Student: The target is FadM, a long-chain acyl-CoA thioesterase from Bacillales: MLHLFDLVVRSTDIDVIGHVNNAKYLEYMEWARFDWMFQQGFTLEELKRRQIMPVVVSIQINYRKELRMLEQVQVRTSVVKIGEKSFVIRQELYNQQDERAADADVTMVMIDTVARRSVPLPDDLARALAEAMPSGQTSG

The starting design is an 82-residue minibinder: SKEKVAELLEMLEEIKYAQQYDEFIDLLFEVDDEVFIKHALAFREGTEDAATENGINEEGYRTTRLGPNKALLKKDLEALLQ

Here is the predicted structure of the unmutated complex.
């Protein structure tokens, strides 16, 4: 497990029938990604100083259960794959009954924001991802 | 090289899962990443329609795939062959 992030569904997150809008599921996952990056020392100020930015290039999401106002939600993030310039994470939303409301595979690419080209993952980020990797994965 | 662009076009048509993008991205960045970065940044910033592929998975749940618009990406890659 790479990261756990807790939140509470807000009244402004719901549609007219009292369910969380699908776009909010992705937003909760984004909040979790930023929170993890911040914990690793990759604040927005640090990324600007290094002139790099991780960019989401693909998301594939399954919507399994509706979320409702004031529900406690946990975003669980794990590592699927680590490339030279990219990585894939899996993000799952759990409700307070420990039921999976959504799950997604998110592909990230590290970008040089000045040259606007992909760059290798910083060594410290790659190490943090590798430490969270499940044992028994074949290298190469 | 035009041979690698043709390979990228074939890979693009076959991508079903996020992990397959890693191999595609590596090859694309050997050729020219400007095309991909243009659309990836436009998608992140919300200035272009994402490729939205809605469906139902094998378990019966609604699915959505979001990413750079495949048709626009394909069109730009095809232009590199000419």
């Amino acid at each position: 497990m790479l990261h756990l992030f807790d939140l509470v569904v807000r009244s402004t997150d719901i549609d007219v029938i009292g369910h969380v809008n699908n776009a909010k599921y992705l937003e909760y996952m984004e909040w979790a990604r930023f929170d993890w990056m911040f914990q690793q020392g990759f604040t927005l100020e640090e990324l600007k100083r290094r002139q790099i930015m991780p960019v989401v290039v693909s998301i594939q999401i399954n919507y399994r259960k509706e979320l409702r106002m004031l529900e406690q939600v946990q975003v669980r993030t794990s590592v699927v794959k680590i490339g030279e310039k990219s990585f894939v994470i899996r993000q799952e939303l759990y409700n307070q009954q420990d039921e999976r409301a959504a799950d997604a595979d998110v592909t990230m690419v590290m970008i040089d924001t000045v040259a606007r080209r992909s760059v290798p993952l910083p060594d410290d980020l790659a190490r943090a991802l590798a430490e969270a990797m499940p044992s028994g994965q074949t290298s190469g | 090289s035009k041979e690698k662009v043709a390979e990228l076009l074939e890979m693009l048509e076959e991508i079903k899962y996020a992990q397959q993008y890693d191999e595609f991205i590596d090859l694309l960045f050997e050729v020219d990443d400007e095309v991909f970065i243009k659309h990836a940044l436009a998608f992140r910033e919300g200035t272009e329609d994402a490729a939205t592929e809605n469906g139902i998975n094998e378990e019966g749940y609604r699915t959505t795939r979001l990413g750079p618009n495949k048709a626009l990406l394909k069109k730009d890659l095809e232009a590199l062959l000419q």

Where does it sit?

Tutor: Mostly on the target's strands. The binder's second strand pairs with target I59 to Y63, while its second and third helices cover a surface including target V57, K81 and V109. All structures and effects here are predictions, untested by experiment.

Student: What does D22A do in the second helix?

Tutor: Predicted binding is greatly improved, making this mutant the working design. Aspartate forms a salt bridge with target K81; alanine gives that up but still rests against the lysine. The spot may suit a small, uncharged side chain.

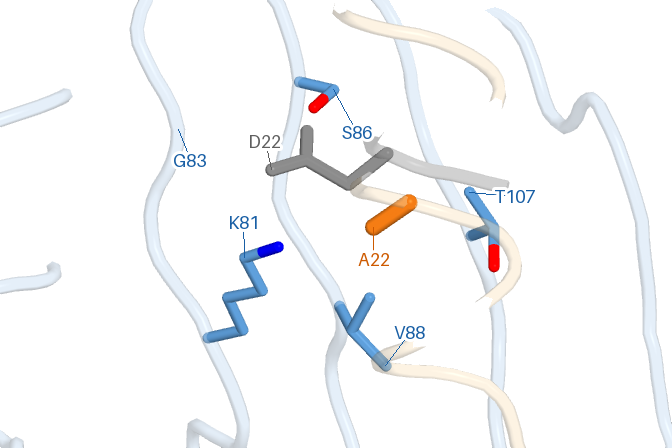
D22A near target K81 and S86, with the old side chain gray, the new one orange and target residues blue. These views use one predicted model apiece and draw its polar contacts as dashes; the description keeps to bonds found in a majority of the models.

Student: And Y17Q with F29W?

Tutor: Predicted binding is unchanged, so neither is kept. Neither residue at loop position 17 steadily touches the target. In the second helix, tryptophan keeps phenylalanine's contact with target K85 but loses S118.

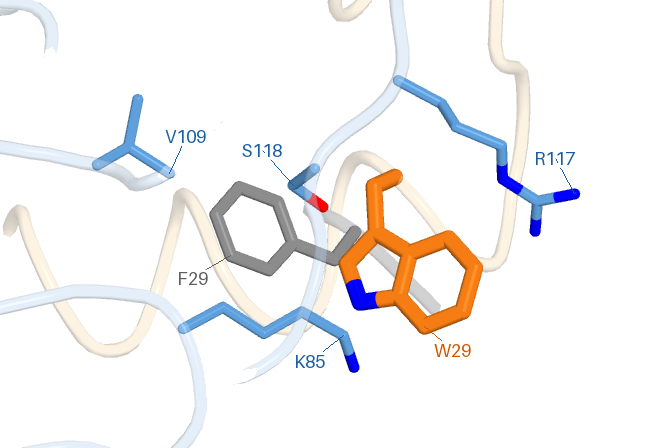
F29W near target K85 and S118.

Student: What about I25F with L66I?

Tutor: The predicted effect is strongly positive, and both join the working design. In the second helix, F25 reaches target V109 as well as V57, plausibly filling a hydrophobic patch better. On the strand, I66 keeps the backbone pairing with target I59 but loses L26. Neither edit can be credited alone.

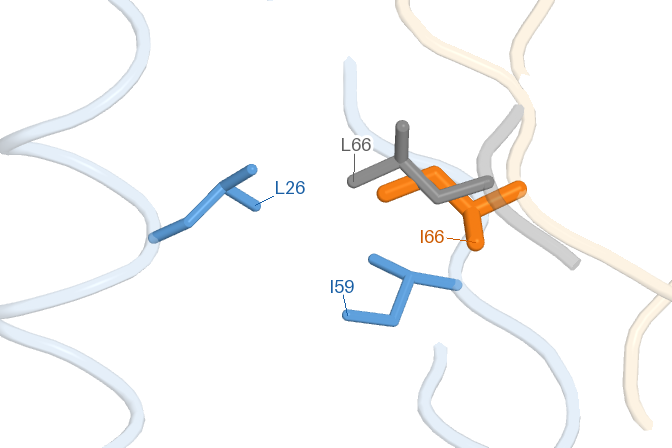
L66I beside target L26 and I59.

Student: Does Y21W change anything?

Tutor: Its predicted effect is neutral, and tyrosine stays. Either ring lies against target S58 and T107 from the second helix.

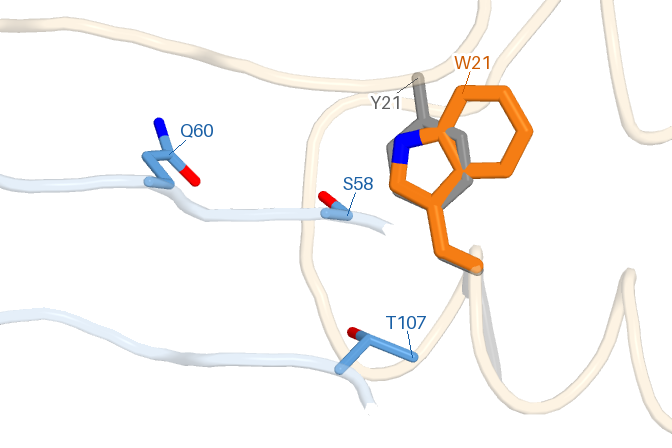
Y21W beside target S58 and T107.

Student: How about A22T with F29R?

Tutor: Predicted binding is reduced, so both are dropped. T22 gains a hydrogen bond to target K81 but loses alanine's backbone bond to S86. R29 hydrogen-bonds to target S118, yet brings positive charge near K85. Repulsion or crowding by the branched threonine could be responsible.

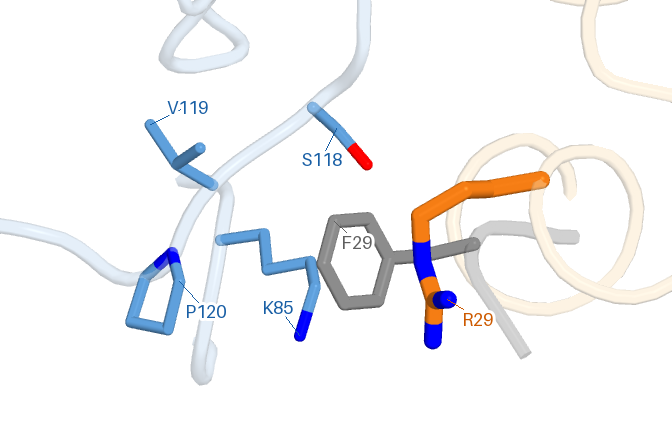
F29R near target K85 and S118.

Student: And the opposite charge, F29E?

Tutor: Predicted binding holds level, and the edit is left out. Glutamate trades the ring's contacts with target K85 and V119 for hydrogen bonds to S118, so an aromatic seems dispensable here.

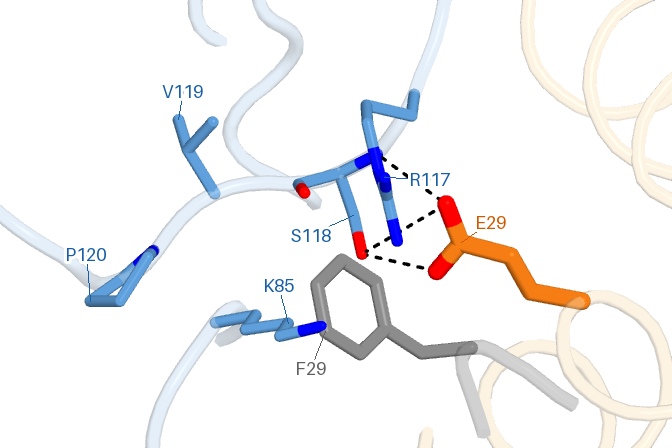
F29E among target K85, S118 and V119.

Student: What happens with E45W in the third helix?

Tutor: The predicted effect is strongly negative, so glutamate stays. Its salt bridge to target R116 disappears, and tryptophan only grazes that arginine. The charge pair probably matters.

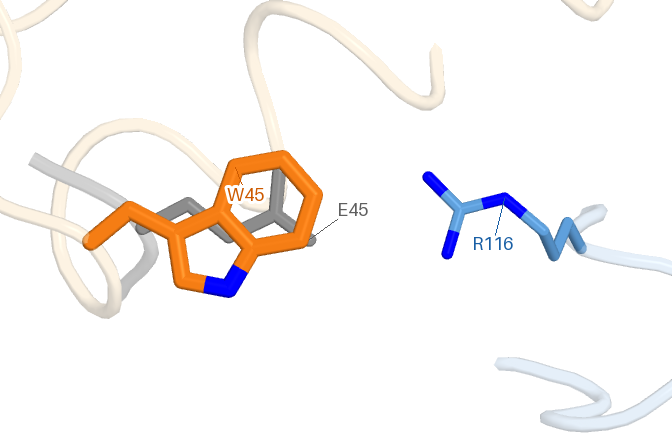
E45W beside target R116.

Student: What of A18L with D33E?

Tutor: Predicted binding is sharply reduced, and the mutant is discarded. In the second helix, A18 nestles against target V88 and D105; leucine lies against S58, I59 and Q60 instead, and binder Y21 loses its packing. In the third helix, E33 swaps hydrogen bonds to target S118 for a salt bridge with R117. Leucine may be too bulky, though this pair cannot settle that.

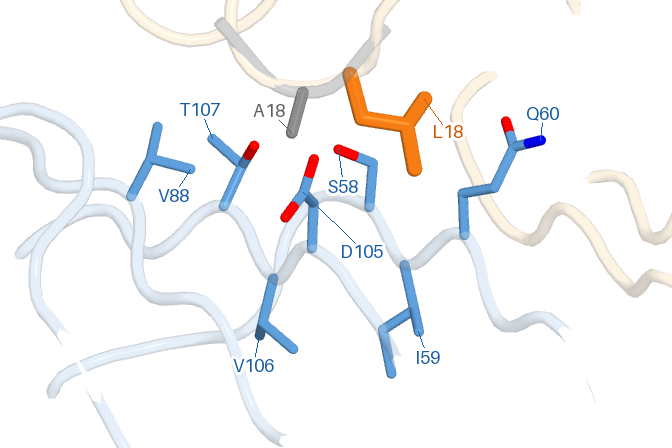
A18L among target S58, Q60, V88 and D105.

Student: And F29G with F43I?

Tutor: Predicted binding is improved, and both enter the working design. Glycine gives up the ring's packing but makes a backbone hydrogen bond to target K85. In the third helix, I43 settles against target V56 and V57, where phenylalanine only skimmed the surface. Either could contribute.

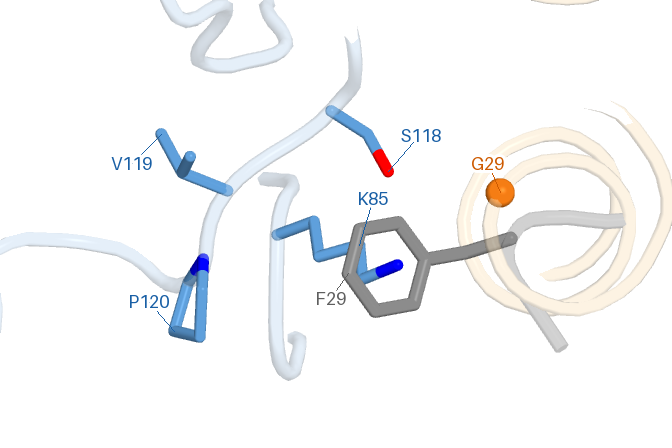
F29G near target K85 and S118.

Student: What does Y21W do alongside F24L?

Tutor: Predicted binding is unchanged, as is the working design. W21 again matches tyrosine's contacts with target S58 and T107, while neither residue at binder position 24 has a lasting target contact.

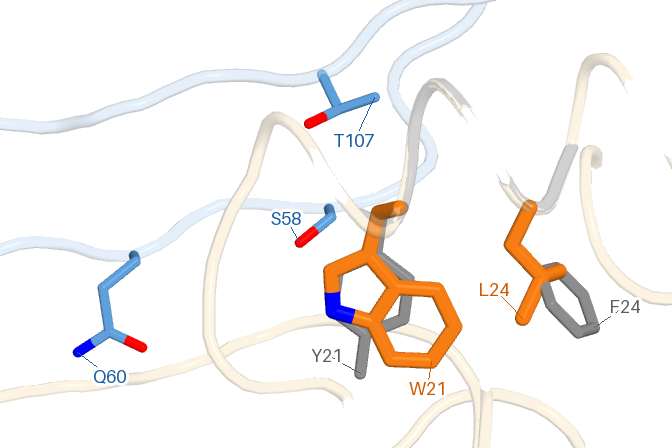
Y21W and F24L, with target S58 and T107.

Student: And Y21M with A22S?

Tutor: The predicted effect is neutral; neither is retained. Methionine covers the same target residues as tyrosine, suggesting that no ring is needed. Serine adds a hydrogen bond to target S86.

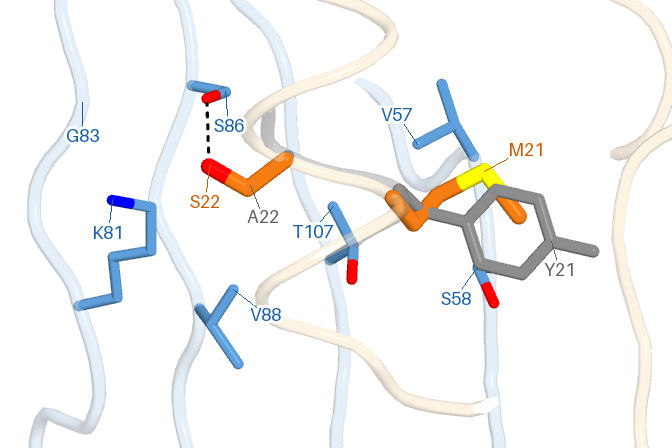
Y21M and A22S near target S58, S86 and T107.

Student: How does I43A with R44Y fare?

Tutor: Predicted binding stays about the same, and the working design stands. Alanine loses contact with target V56 and V57, and tyrosine only brushes M53, where arginine packed. Binder F36 and L41 gain contacts with target I111 and V55 respectively, perhaps compensating.

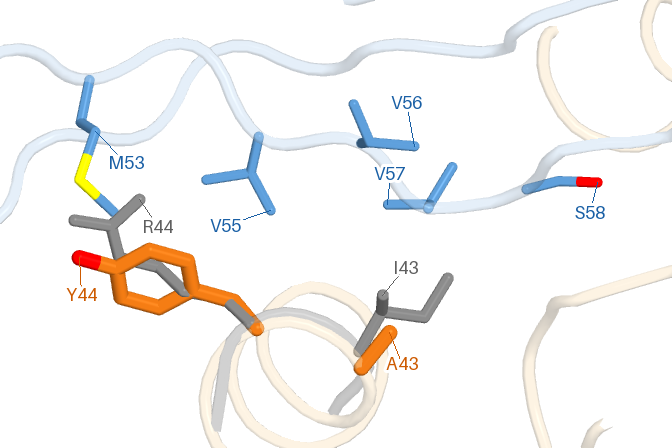
I43A and R44Y near target M53, V56 and V57.

Student: What about A40W with G67M?

Tutor: There is a large negative predicted effect, so both are rejected. In the third helix, A40 lightly touches a cluster of target valines, whereas tryptophan presses against V55 and I111. On the strand, M67 has as little contact with target V57 and S58 as glycine. Contacts also shift around binder A18, hinting that added bulk at either site displaces the binder.

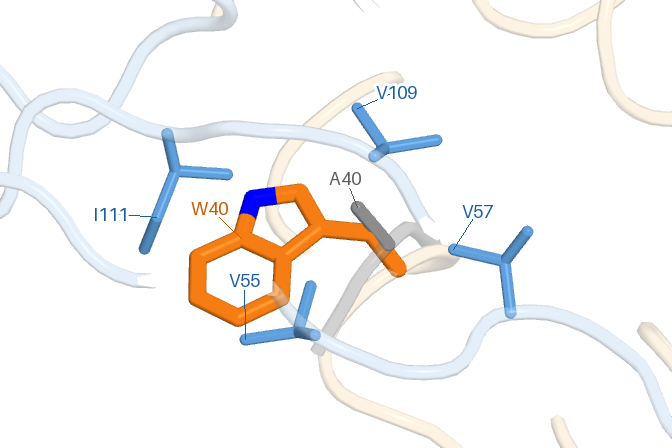
A40W among target V55, V57, V109 and I111.

Student: And Q19I with F36Y?

Tutor: No change in binding is predicted, and neither is adopted. Isoleucine meets target V80 and K81 as glutamine does. In the third helix, Y36 keeps target V109 and S118, adding I111 and a hydrogen bond to the M110 backbone. Binder E23 loses its salt bridge to target K81, possibly offsetting that.

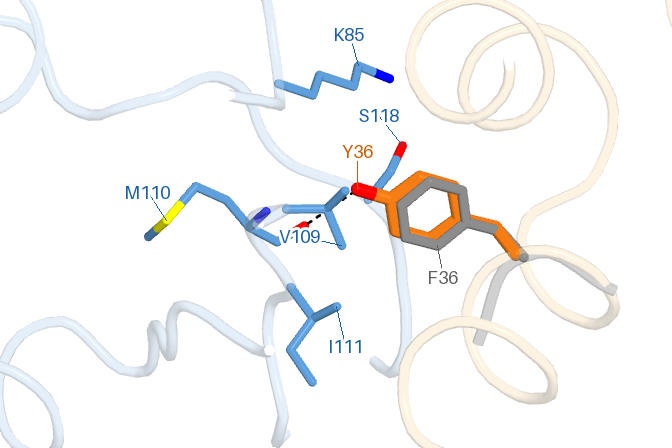
F36Y near target V109, M110 and I111.

Student: What comes of R44S with E59D?

Tutor: The predicted effect is neutral, so the working design carries on. Serine loses target M53, and the shorter aspartate, in a loop, loses the salt bridge to target R64. Both contacts appear expendable.

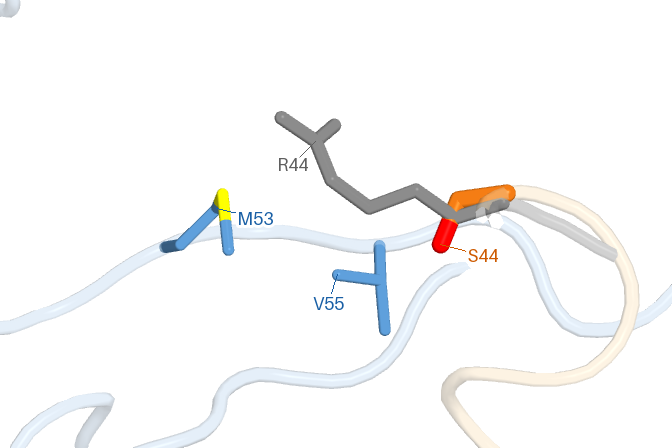
R44S near target M53 and V55.

Student: And A22S by itself?

Tutor: It leaves predicted binding unchanged, and alanine stays. Serine keeps the contact with target K81 and adds a hydrogen bond to S86. It seems small enough to fit, but the bond brings no evident benefit.

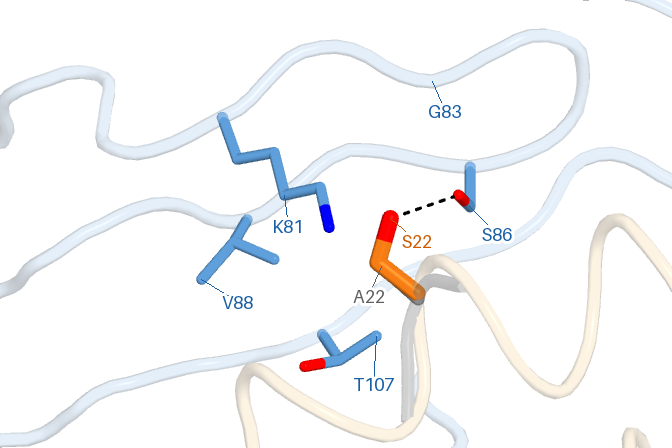
A22S beside target K81 and S86.

Student: What about D33E alone?

Tutor: Predicted binding is unaffected, and aspartate remains. Glutamate still touches target R117 and adds hydrogen bonds to S118. That points to A18L as the likelier cause of the earlier loss, although the working design has since changed.

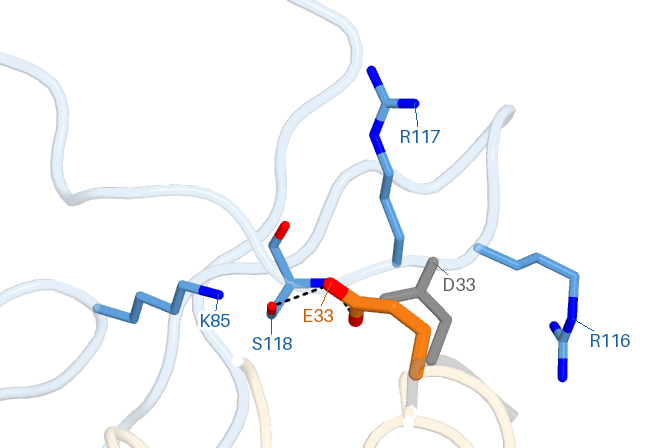
D33E beside target R117 and S118.

Student: Which design is best overall?

Tutor: The one carrying D22A, I25F, F29G, F43I and L66I, with predicted binding greatly improved over the start and a confidently modelled interface: SKEKVAELLEMLEEIKYAQQYAEFFDLLGEVDDEVFIKHALAIREGTEDAATENGINEEGYRTTRIGPNKALLKKDLEALLQ

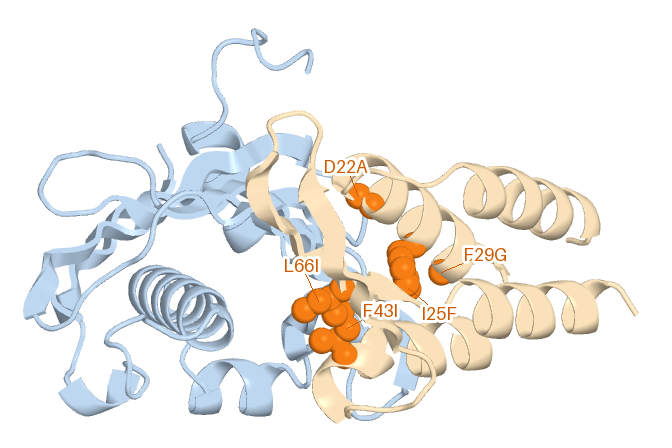
The final complex, with the target pale blue, the binder pale orange and side chains that differ from the start as orange spheres.

Student: So what does this target want from a binder?

Tutor: The predictions favor a strand paired through binder positions 62, 64 and 66 with target Y63, I61 and I59, alongside closely fitting helices. They favor alanine or serine at binder position 22, glutamate at 45 facing target R116, and probably a small residue at 18. Hydrophobic side chains at 25 and 36 cover target V109. F25 with I66, and G29 with I43, are supported only as pairs.

Binder positions 21, 29 and 44 tolerate variety. The predictions argue against aspartate at 22, tryptophan at 45, T22 combined with R29, and added bulk at 18 or at 40 and 67 together.